# Tuning an antibody Fv against a FeoA family protein

The target, a FeoA family protein: MRPEVIPLAMCPEGCEGIVVEVNGGMGLIRRLAELGFTKGARVRVLHSSPPGPVLVMVKGSRIALGRGVAMRVMISLQEVI

The starting Fv, with VH and VL each numbered sequentially: VH: QVQLQESGPGLVKPSETLSLTCTVSGFSVTDGFRHWVRQAPGKGLEWLGVINKSGRTLYNTPFTSRLTISVDTSKNQFSLKLSSVTAADTAVYYCARSNKFYLDHWGQGTLVTVSS VL: EIVLTQSPDFQSVTPKEKVTITCRASQSIFRWLHWYQQKPDQSPKLLIKHASELASGIPSRFSGSGSGTDFTLTINSLEAEDAATYYCQQRFSKLVTFGQGTKLEIK

The predicted pose of the binder on its target:
């Protein structure tokens, strides 16, 4: 199966992936970049149980994103477990 | 042609360890995700666990203390060990391969009966 | 843990009829729902992937629909060889889970 790019909010729990882009206004892009969500950054989904927030590991930090924000962070899936 | 084949003893005594091997051909045992699934007679499918490409395992909650899944790359095989079995562990055992989402190839299954 | 509940558990059906089987997830799993067919004394076979995509070699009389929590498998004009047990499956969570199964028998 070739890699697909999907929103972080839709990534399976326990997946690892690479940030491809962030869809949004400059303010959102800047704020997420400050938290580590930049193109090429590795992320791991620690917990995701809709409709609740998505808990991720990025650059050694645990970050909770609301589902709306997580829908704007585009991920290329690398590994799931 | 991708093939998976289960092998091992069909009869296991209570309290002993159930041990099965899945022999893989047509792909490397390190490719994709390798699962064990079982089915008690007349019952539904029950997922036991998975081993990923890097050798990390994840087990279904009821089995975390009894289940071991391992890989032998030199023989292109992966294995199941289920300790302390009871009659409730009588089932057809399947090995399977998956991508990240679904199990696309299955072995033909092997019946294991737990009985004195 | 994500529970998948299928309906009905059992259905006696007549050839040429349209058959629907449902699967409900205990939380949203988006489109990450898959269907398997298991004929008597055989291993399961992948039927539908990602809610609506037919697996390779599956006849077009099979279709799937749904997203979120509610999913449907449809057999449009049932054939005798479709007598089998059908399972839905998810892996949005870390764990794989299956529905309890729906058995179809021919009248």
């Amino acid at each position: 199966m070739r890699p697909e790019v999907i929103p972080l909010a839709m990534c399976p729990e326990g997946c690892e992936g690479i940030v491809v882009e962030v869809n949004g206004g400059m303010g959102l892009i800047r704020r997420l970049a400050e938290l580590g969500f930049t193109k090429g950054a590795r992320v791991r989904v620690l917990h995701s149980s809709p409709p609740g927030p998505v808990l991720v590991m990025v650059k050694g930090s645990r970050i909770a994103l609301g589902r709306g924000v997580a829908m704007r962070v585009m991920i290329s899936l690398q590994e799931v477990i | 042609q991708v093939q998976l084949q289960e092998s091992g003893p069909g009869l296991v005594k209570p309290s002993e360890t159930l041990s099965l091997t899945c022999t893989v051909s047509g792909f490397s045992v390190t490719d994709g995700f390798r699962h064990w699934v079982r089915q008690a007679p007349g019952k539904g499918l029950e997922w036991l666990g998975v081993i990923n490409k890097s050798g990390r395992t994840l087990y279904n909650t009821p089995f975390t203390s009894r289940l071991t899944i391992s890989v032998d790359t030199s023989k292109n095989q992966f294995s199941l060990k289920l300790s302390s079995v009871t009659a409730a562990d009588t089932a057809v055992y399947y090995c399977a391969r998956s991508n990240k989402f679904y199990l696309d190839h299955w072995g033909q299954g092997t019946l294991v009966t737990v009985s004195s | 843990e994500i529970v998948l509940t299928q309906s009905p558990d059992f259905q006696s059906v007549t050839p040429k009829e349209k058959v629907t089987i449902t699967c409900r997830a205990s939380q949203s799993i988006f489109r990450w729902l898959h269907w398997y067919q298991q004929k008597p004394d055989q291993s399961p076979k992948l039927l539908i992937k990602h809610a609506s995509e037919l697996a390779s070699g599956i006849p077009s009389r099979f279709s799937g629909s749904g997203s979120g929590t509610d999913f449907t498998l449809t057999i449009n004009s049932l054939e005798a060889e479709d007598a089998a047990t059908y399972y839905c499956q998810q892996r949005f969570s870390k764990l794989v889970t299956f529905g309890q199964g729906t058995k179809l028998e021919i009248k």

All structures and outcomes described here were predicted by computation, and none was measured in an experiment.

## Step 1: VL Ser28→Leu

Mutating VL Ser28 to leucine left predicted affinity about level, so the starting design remained the incumbent, the best variant so far. Serine at this CDR-L1 position rested against target Pro50, and leucine did the same. The extra hydrocarbon found no new partner, which may be why it added nothing.

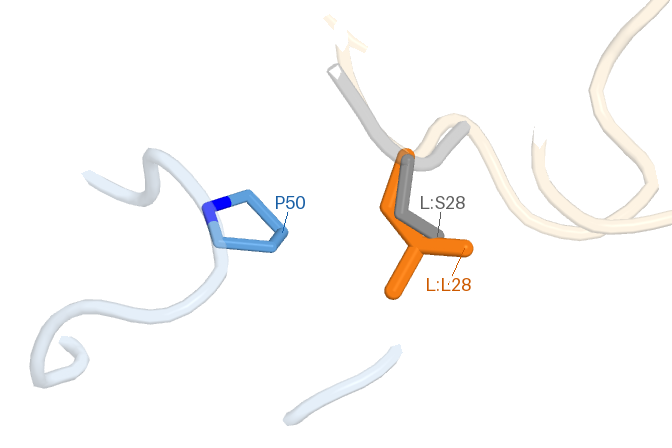
VL Ser28→Leu, with the old side chain in gray, the new one in orange and target Pro50 in blue. Only one of the repeated predictions is pictured each time, with dashes for its possible hydrogen bonds; the description keeps to bonds found in a majority of the models.

## Step 2: VL Phe92→Tyr

VL Phe92→Tyr, in CDR-L3, was predicted to diminish binding and was dropped. Phenylalanine nestled among target Cys11, Pro12, Ser48 and Pro50, while its backbone hydrogen-bonded to that of target Glu13. Tyrosine kept most of this but exchanged the packing against Ser48 for hydrogen bonds to it, and VL Gln27 lost its bond to target Ser49. A hydroxyl must shed water to enter an interface, and the new bonds may not have repaid that cost.

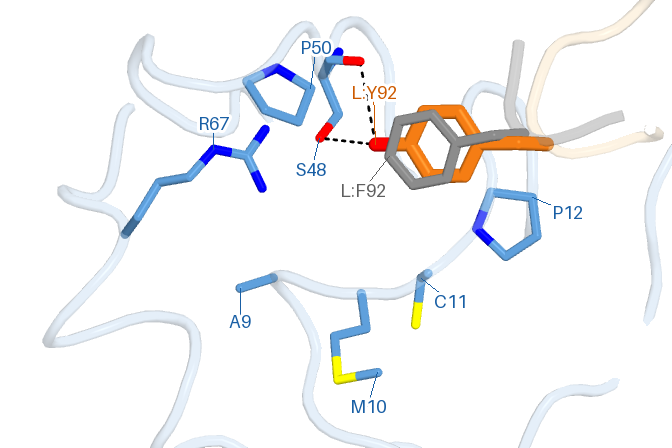
VL Phe92→Tyr among target Cys11, Pro12, Ser48 and Pro50.

## Step 3: VH Asn99→Asp and Lys100→Asp

With VH Asn99→Asp and Lys100→Asp together in CDR-H3, predicted affinity fell steeply. Asn99 had made no lasting contact, whereas Lys100 had lain against target Leu77 and Val80. The variant could not be placed reliably on the target, so its contacts are unknown. Aspartate lacks lysine's long hydrocarbon stem, and added negative charge could have repelled target Glu79, but neither mutation was tested alone.

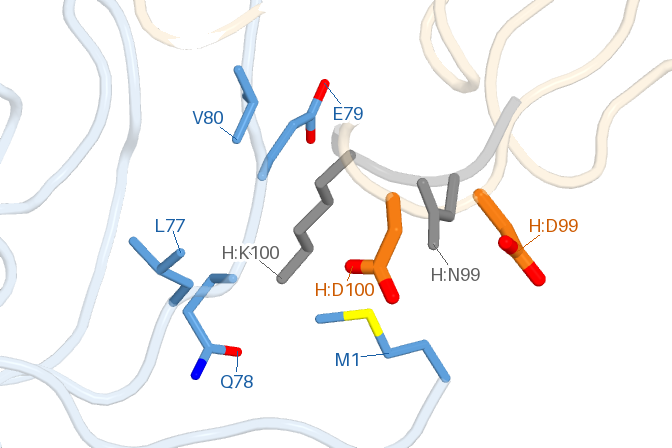
VH Asn99→Asp and Lys100→Asp, overlaid on the incumbent's pose near target Leu77, Glu79 and Val80.

## Step 4: VH Asn52→Ile and VL Phe30→Leu

Pairing VH Asn52→Ile with VL Phe30→Leu was predicted to diminish binding greatly. In the incumbent, Asn52 of CDR-H2 touched target Ile81, and Phe30 of CDR-L1 covered target Ala9, Met10 and Pro50. No trustworthy pose emerged for the variant. Leucine may have been a poor substitute for a broad ring on that nonpolar patch, although the VH mutation could also have been responsible.

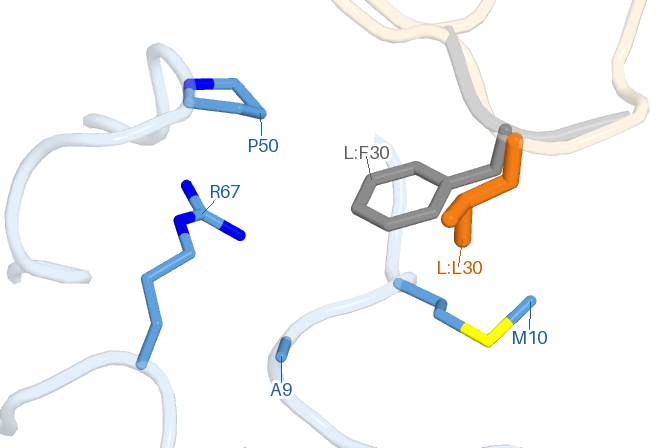
VL Phe30→Leu, overlaid on the incumbent's pose beside target Ala9, Met10 and Pro50.

## Step 5: VL Phe92→Leu

Predicted affinity fell sharply with VL Phe92→Leu. The phenylalanine had bridged two stretches of the target, Cys11 and Pro12 in one and Ser48 and Pro50 in the other, and with leucine the prediction settled on no convincing arrangement. Since leucine is also hydrophobic, the site probably depended on the ring's size and flat shape.

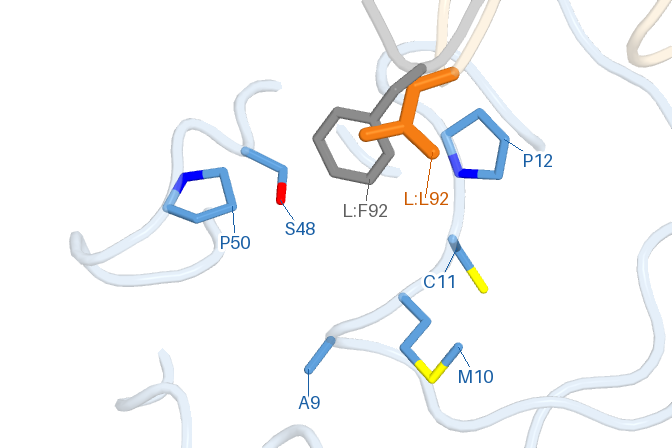
VL Phe92→Leu, superimposed on the incumbent's pose among target Cys11, Pro12, Ser48 and Pro50.

## Step 6: VL Ser93→Gln

VL Ser93→Gln was predicted to boost binding, and the variant became the incumbent. Serine at this CDR-L3 position had only grazed target Glu13. Glutamine lay along Glu13 and formed hydrogen bonds with target Ser49 and the backbone of target Ser48, although VL Lys94 stopped packing against Glu13. The longer side chain apparently carried a neutral amide out to a polar loop that serine could not reach.

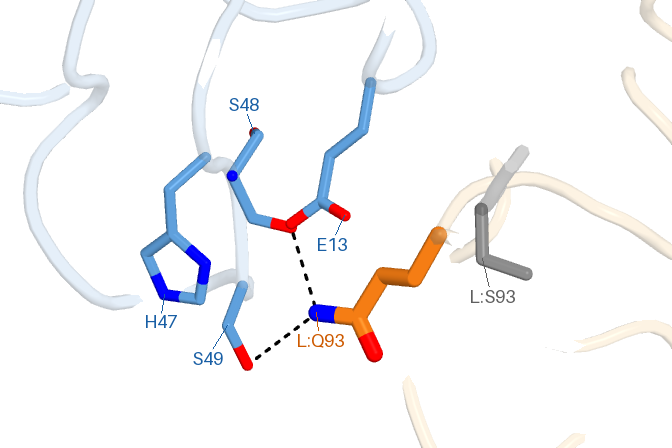
VL Ser93→Gln with target Glu13, His47, Ser48 and Ser49.

## Step 7: VH Lys53→Leu and Asn99→His

When VH Lys53→Leu and Asn99→His were introduced together, predicted affinity rose, and both were carried forward. Lys53, in CDR-H2, had brushed target Val80, and Asn99 had by now acquired a hydrogen bond to target Glu79. Neither replacement held a consistent contact.

Elsewhere, VH Phe101 gained contact with target Val80 and VL Arg91 bonded to the backbone of target Glu13, while VH Lys100 let go of that backbone and of target Cys15. This mixed exchange did not clearly explain the gain.

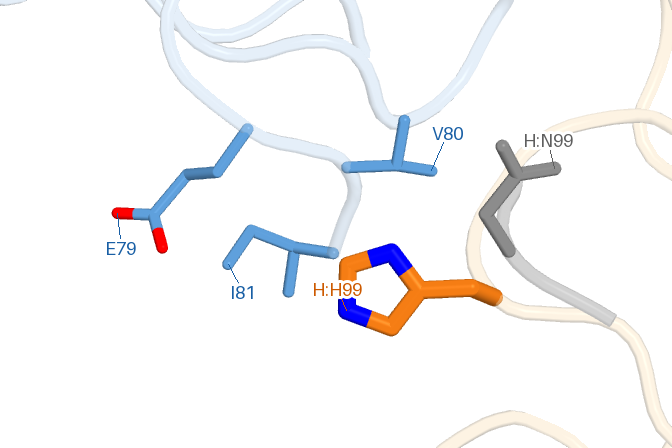
VH Asn99→His near target Glu79, Val80 and Ile81.

## Step 8: VL Phe30→Tyr and Gln93→Tyr

The combination of VL Phe30→Tyr and Gln93→Tyr brought a large fall in predicted affinity. Tyr30 kept target Met10 and Pro50 and added a hydrogen bond to target Arg67, but lost Ala9. Tyr93 leaned on target Ser49, giving up glutamine's contact with Glu13 and its bond to the Ser48 backbone. VL Trp32 also picked up target Leu77, while VH Lys100 left Val80. Losing the glutamine's contacts was a plausible cost, but the effects of the two mutations could not be separated.

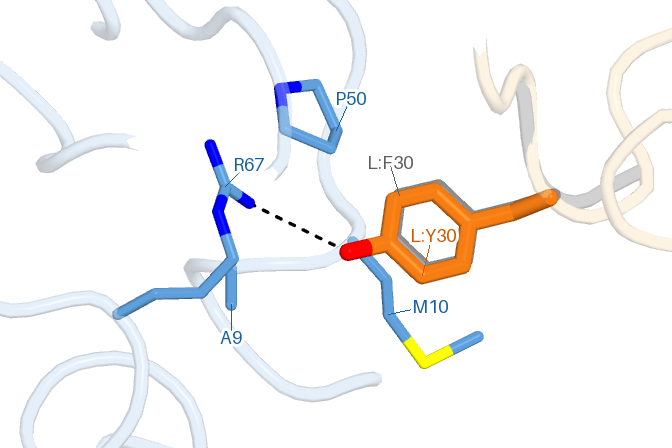
VL Phe30→Tyr beside target Ala9, Met10, Pro50 and Arg67.

## Step 9: VH Leu53→Lys

Predicted affinity rose with the reversion VH Leu53→Lys, giving a new incumbent. Leucine had found no stable partner, whereas the restored lysine formed a salt bridge with target Glu79, a natural match for a long, positively charged side chain.

This design differed from the step 6 incumbent only by VH Asn99→His. The gain in step 7 could therefore be traced to the histidine, which presumably acted indirectly, perhaps by influencing how the neighboring loops sat.

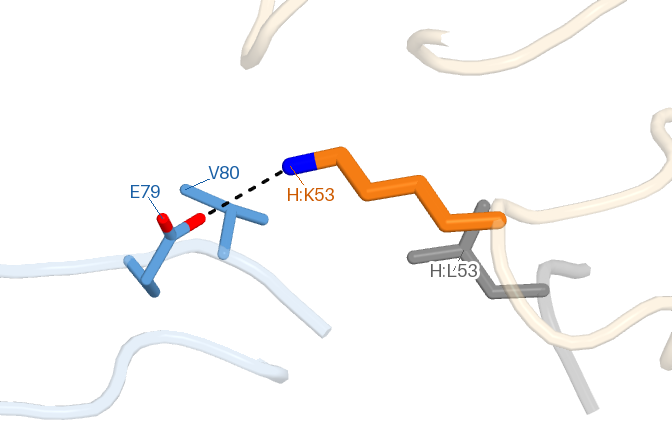
VH Leu53→Lys with target Glu79 and Val80.

## Step 10: VH Lys100→Asn and VL Gln93→Asp

Together, VH Lys100→Asn and VL Gln93→Asp were predicted to diminish binding severely. Asn100 traded lysine's contact with target Val80 for a hydrogen bond to Glu79. Asp93 only skimmed target Glu13 and made no bond to the Ser48 backbone. The Fv also shifted, separating VH Phe33, VL Ser28 and VL Trp32 from target Ile81, Pro50 and Ile6, respectively. Both mutations shortened a contacting side chain, and either could have caused the slip.

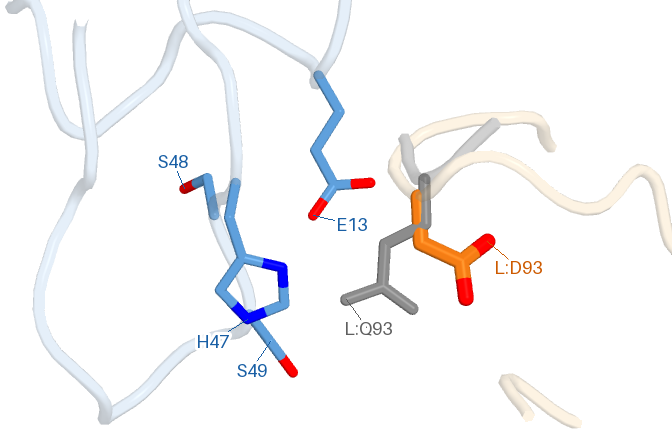
VL Gln93→Asp near target Glu13, His47, Ser48 and Ser49.

## Step 11: VH Phe101→Asn and VL Arg91→His

VH Phe101→Asn with VL Arg91→His sent predicted affinity far below the incumbent's. Phe101, in CDR-H3, had spanned target Pro12, Cys15 and Val80. In a shifted pose, asparagine retained only Val80 of these and made a backbone-to-backbone hydrogen bond with target Ile81. His91, in CDR-L3, also met Ile81, in place of arginine's bond to the Glu13 backbone. VH Lys100 lost target Val80, and VL Trp32 lost Ile6. The new contacts at the target's tail seemingly could not make up for those the pair surrendered.

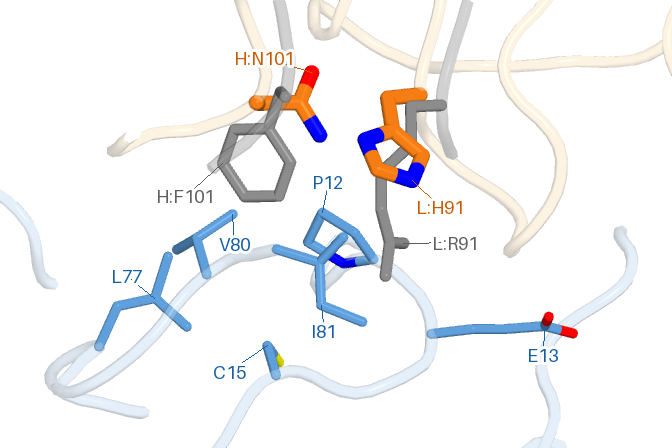
VH Phe101→Asn and VL Arg91→His with target Pro12, Glu13, Cys15, Val80 and Ile81.

## Step 12: VL Phe30→Ile

Predicted affinity fell with VL Phe30→Ile. Where the ring had reached target Ala9, Met10 and Pro50, isoleucine touched Met10 alone, and VL Phe92 lost contact with target Cys11. A compact, branched side chain was probably unable to stretch from the short helix at Ala9 and Met10 to the Pro50 loop.

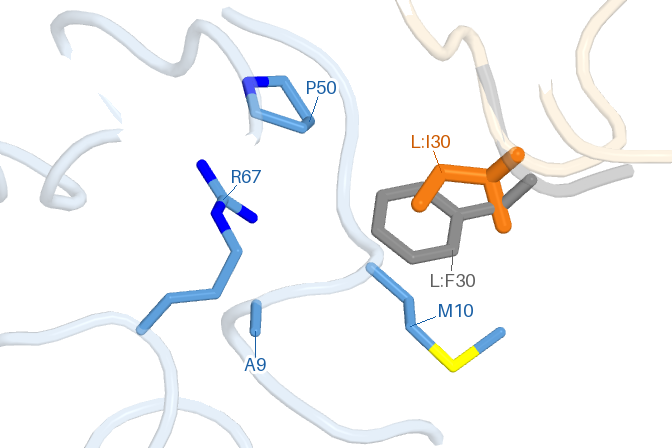
VL Phe30→Ile beside target Ala9, Met10 and Pro50.

## Step 13: VL Trp32→Phe

VL Trp32→Phe, in CDR-L1, made little difference to predicted affinity, and the incumbent kept its tryptophan. Phenylalanine preserved the contacts with target Ile6 and Pro12 but, lacking the indole NH, lost the hydrogen bond to the backbone of target Met10. VL Phe92 meanwhile gained contact with Met10. Either the bond was worth little or the new packing compensated for it.

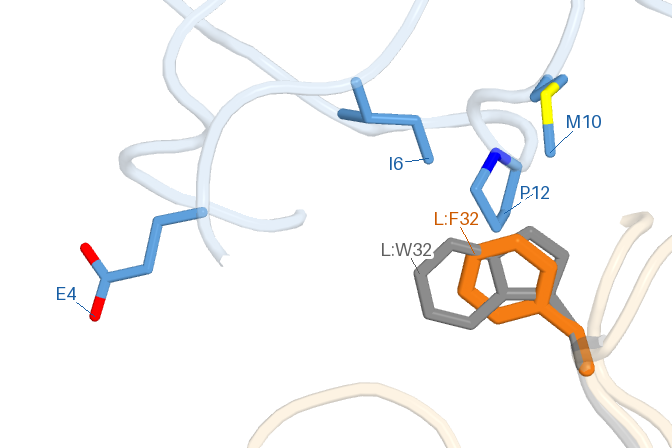
VL Trp32→Phe with target Glu4, Ile6, Met10 and Pro12.

## Step 14: VH Phe101→Trp and VL Arg91→Pro

Combining VH Phe101→Trp with VL Arg91→Pro was predicted to diminish binding by a wide margin. Tryptophan kept target Cys15 and reached Leu77 but left Pro12 and Val80. Proline, which cannot donate a hydrogen bond, lost arginine's link to the target Glu13 backbone and scarcely met Pro12. VL Trp32 swapped target Ile6 for Leu77, and VH Lys100 lost Val80. The bulkier ring, the more constrained loop or both may have upset the fit.

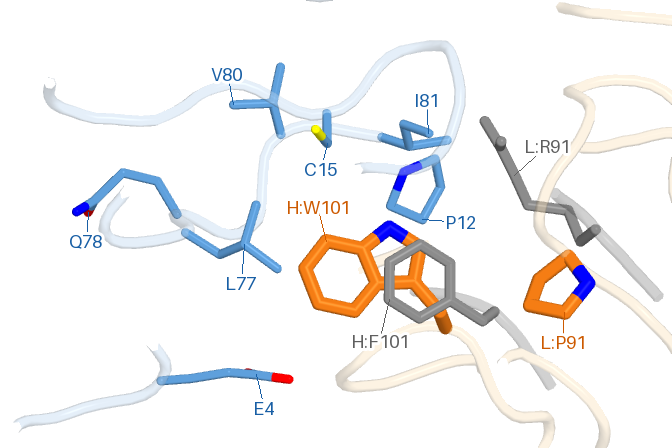
VH Phe101→Trp and VL Arg91→Pro among target Pro12, Cys15, Leu77 and Val80.

## Step 15: VL Trp32→Ile

With VL Trp32→Ile, predicted affinity fell dramatically. The Fv adopted a different pose, in which isoleucine met target Glu4 and none of tryptophan's partners, Ile6, Met10 and Pro12. Phenylalanine had been tolerated here without the hydrogen bond, so the likelier loss was the broad aromatic face.

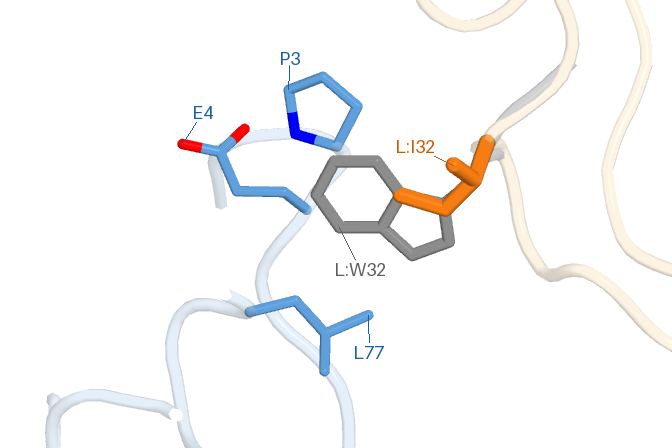
VL Trp32→Ile near target Pro3, Glu4 and Leu77, with the incumbent overlaid on the new pose.

## Step 16: VL Gln93→Asp

On its own, VL Gln93→Asp was predicted to diminish binding heavily. Aspartate made only glancing contact with target Glu13 and lost the bond to the Ser48 backbone, while VL Arg91 and Lys94 both lost their hydrogen bonds to Glu13. A short acidic side chain beside a glutamate probably combined poor reach with charge repulsion. This mutation could thus have accounted for the fall in step 10, leaving the effect of VH Lys100→Asn unresolved.

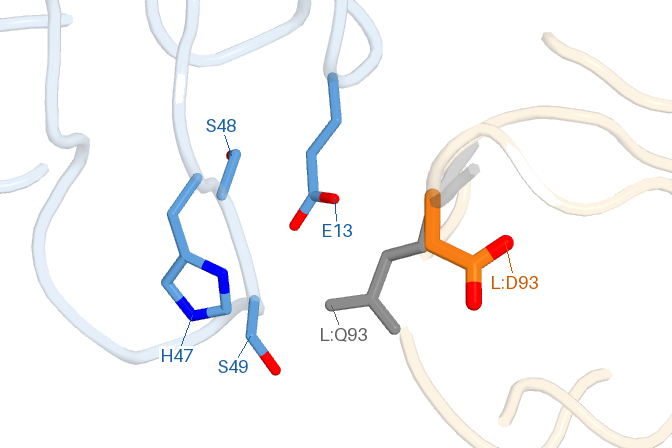
VL Gln93→Asp alongside target Glu13, Ser48 and Ser49.

## Step 17: VL Phe92→Thr

VL Phe92→Thr produced a steep fall in predicted affinity. The variant had no dependable pose from which to read contacts. Small, branched and partly polar, threonine was unlikely to fill the space the ring had occupied among target Cys11, Pro12, Ser48 and Pro50.

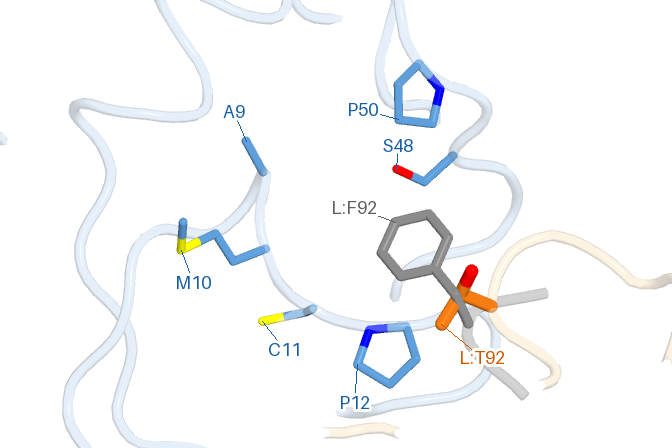
VL Phe92→Thr with target Cys11, Pro12, Ser48 and Pro50.

## The final design and what the target wants

The best design overall was the incumbent from step 9: VH: QVQLQESGPGLVKPSETLSLTCTVSGFSVTDGFRHWVRQAPGKGLEWLGVINKSGRTLYNTPFTSRLTISVDTSKNQFSLKLSSVTAADTAVYYCARSHKFYLDHWGQGTLVTVSS VL: EIVLTQSPDFQSVTPKEKVTITCRASQSIFRWLHWYQQKPDQSPKLLIKHASELASGIPSRFSGSGSGTDFTLTINSLEAEDAATYYCQQRFQKLVTFGQGTKLEIK

It differed from the start by VH Asn99→His and VL Ser93→Gln. Its predicted affinity was far higher, and its interface was modelled with confidence.

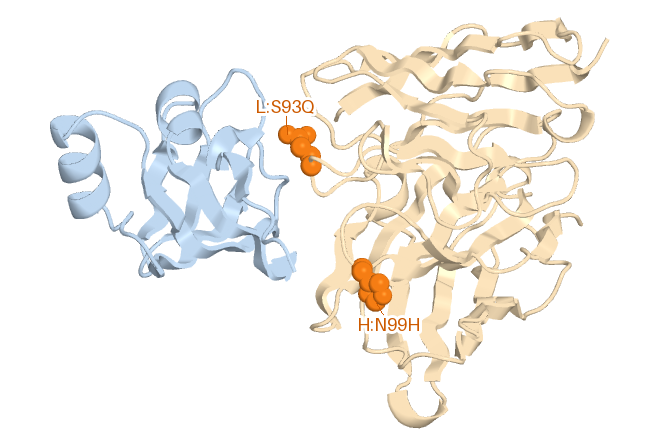
The final complex, with the target in pale blue, the Fv in pale orange and the side chains that differ from the start as orange spheres.

The predictions favored aromatic rings over the target's nonpolar surface around Ile6, Ala9 to Pro12, and Pro50. VL position 92 was especially selective for phenylalanine: tyrosine fared worse, and leucine and threonine far worse. VL position 32 accepted tryptophan or phenylalanine but not isoleucine, and VL position 30 preferred phenylalanine to isoleucine. Extra hydrophobic bulk at VL position 28 brought no benefit.

Around target Glu13 and Ser48, they favored a long, neutral hydrogen-bonding side chain, glutamine, at VL position 93, with VL Arg91 and Lys94 also holding Glu13. In VH, they favored lysine at position 53 to pair with target Glu79, and histidine at position 99 despite its lack of a steady contact. VH Phe33, Lys100 and Phe101 gathered around target Val80. Every variant that replaced either of the last two fared badly, though always with a second mutation present.

By these predictions, the things to avoid are an acidic residue facing target Glu13, nonaromatic replacements for the VL rings, and new hydrogen bonds bought at the expense of existing packing.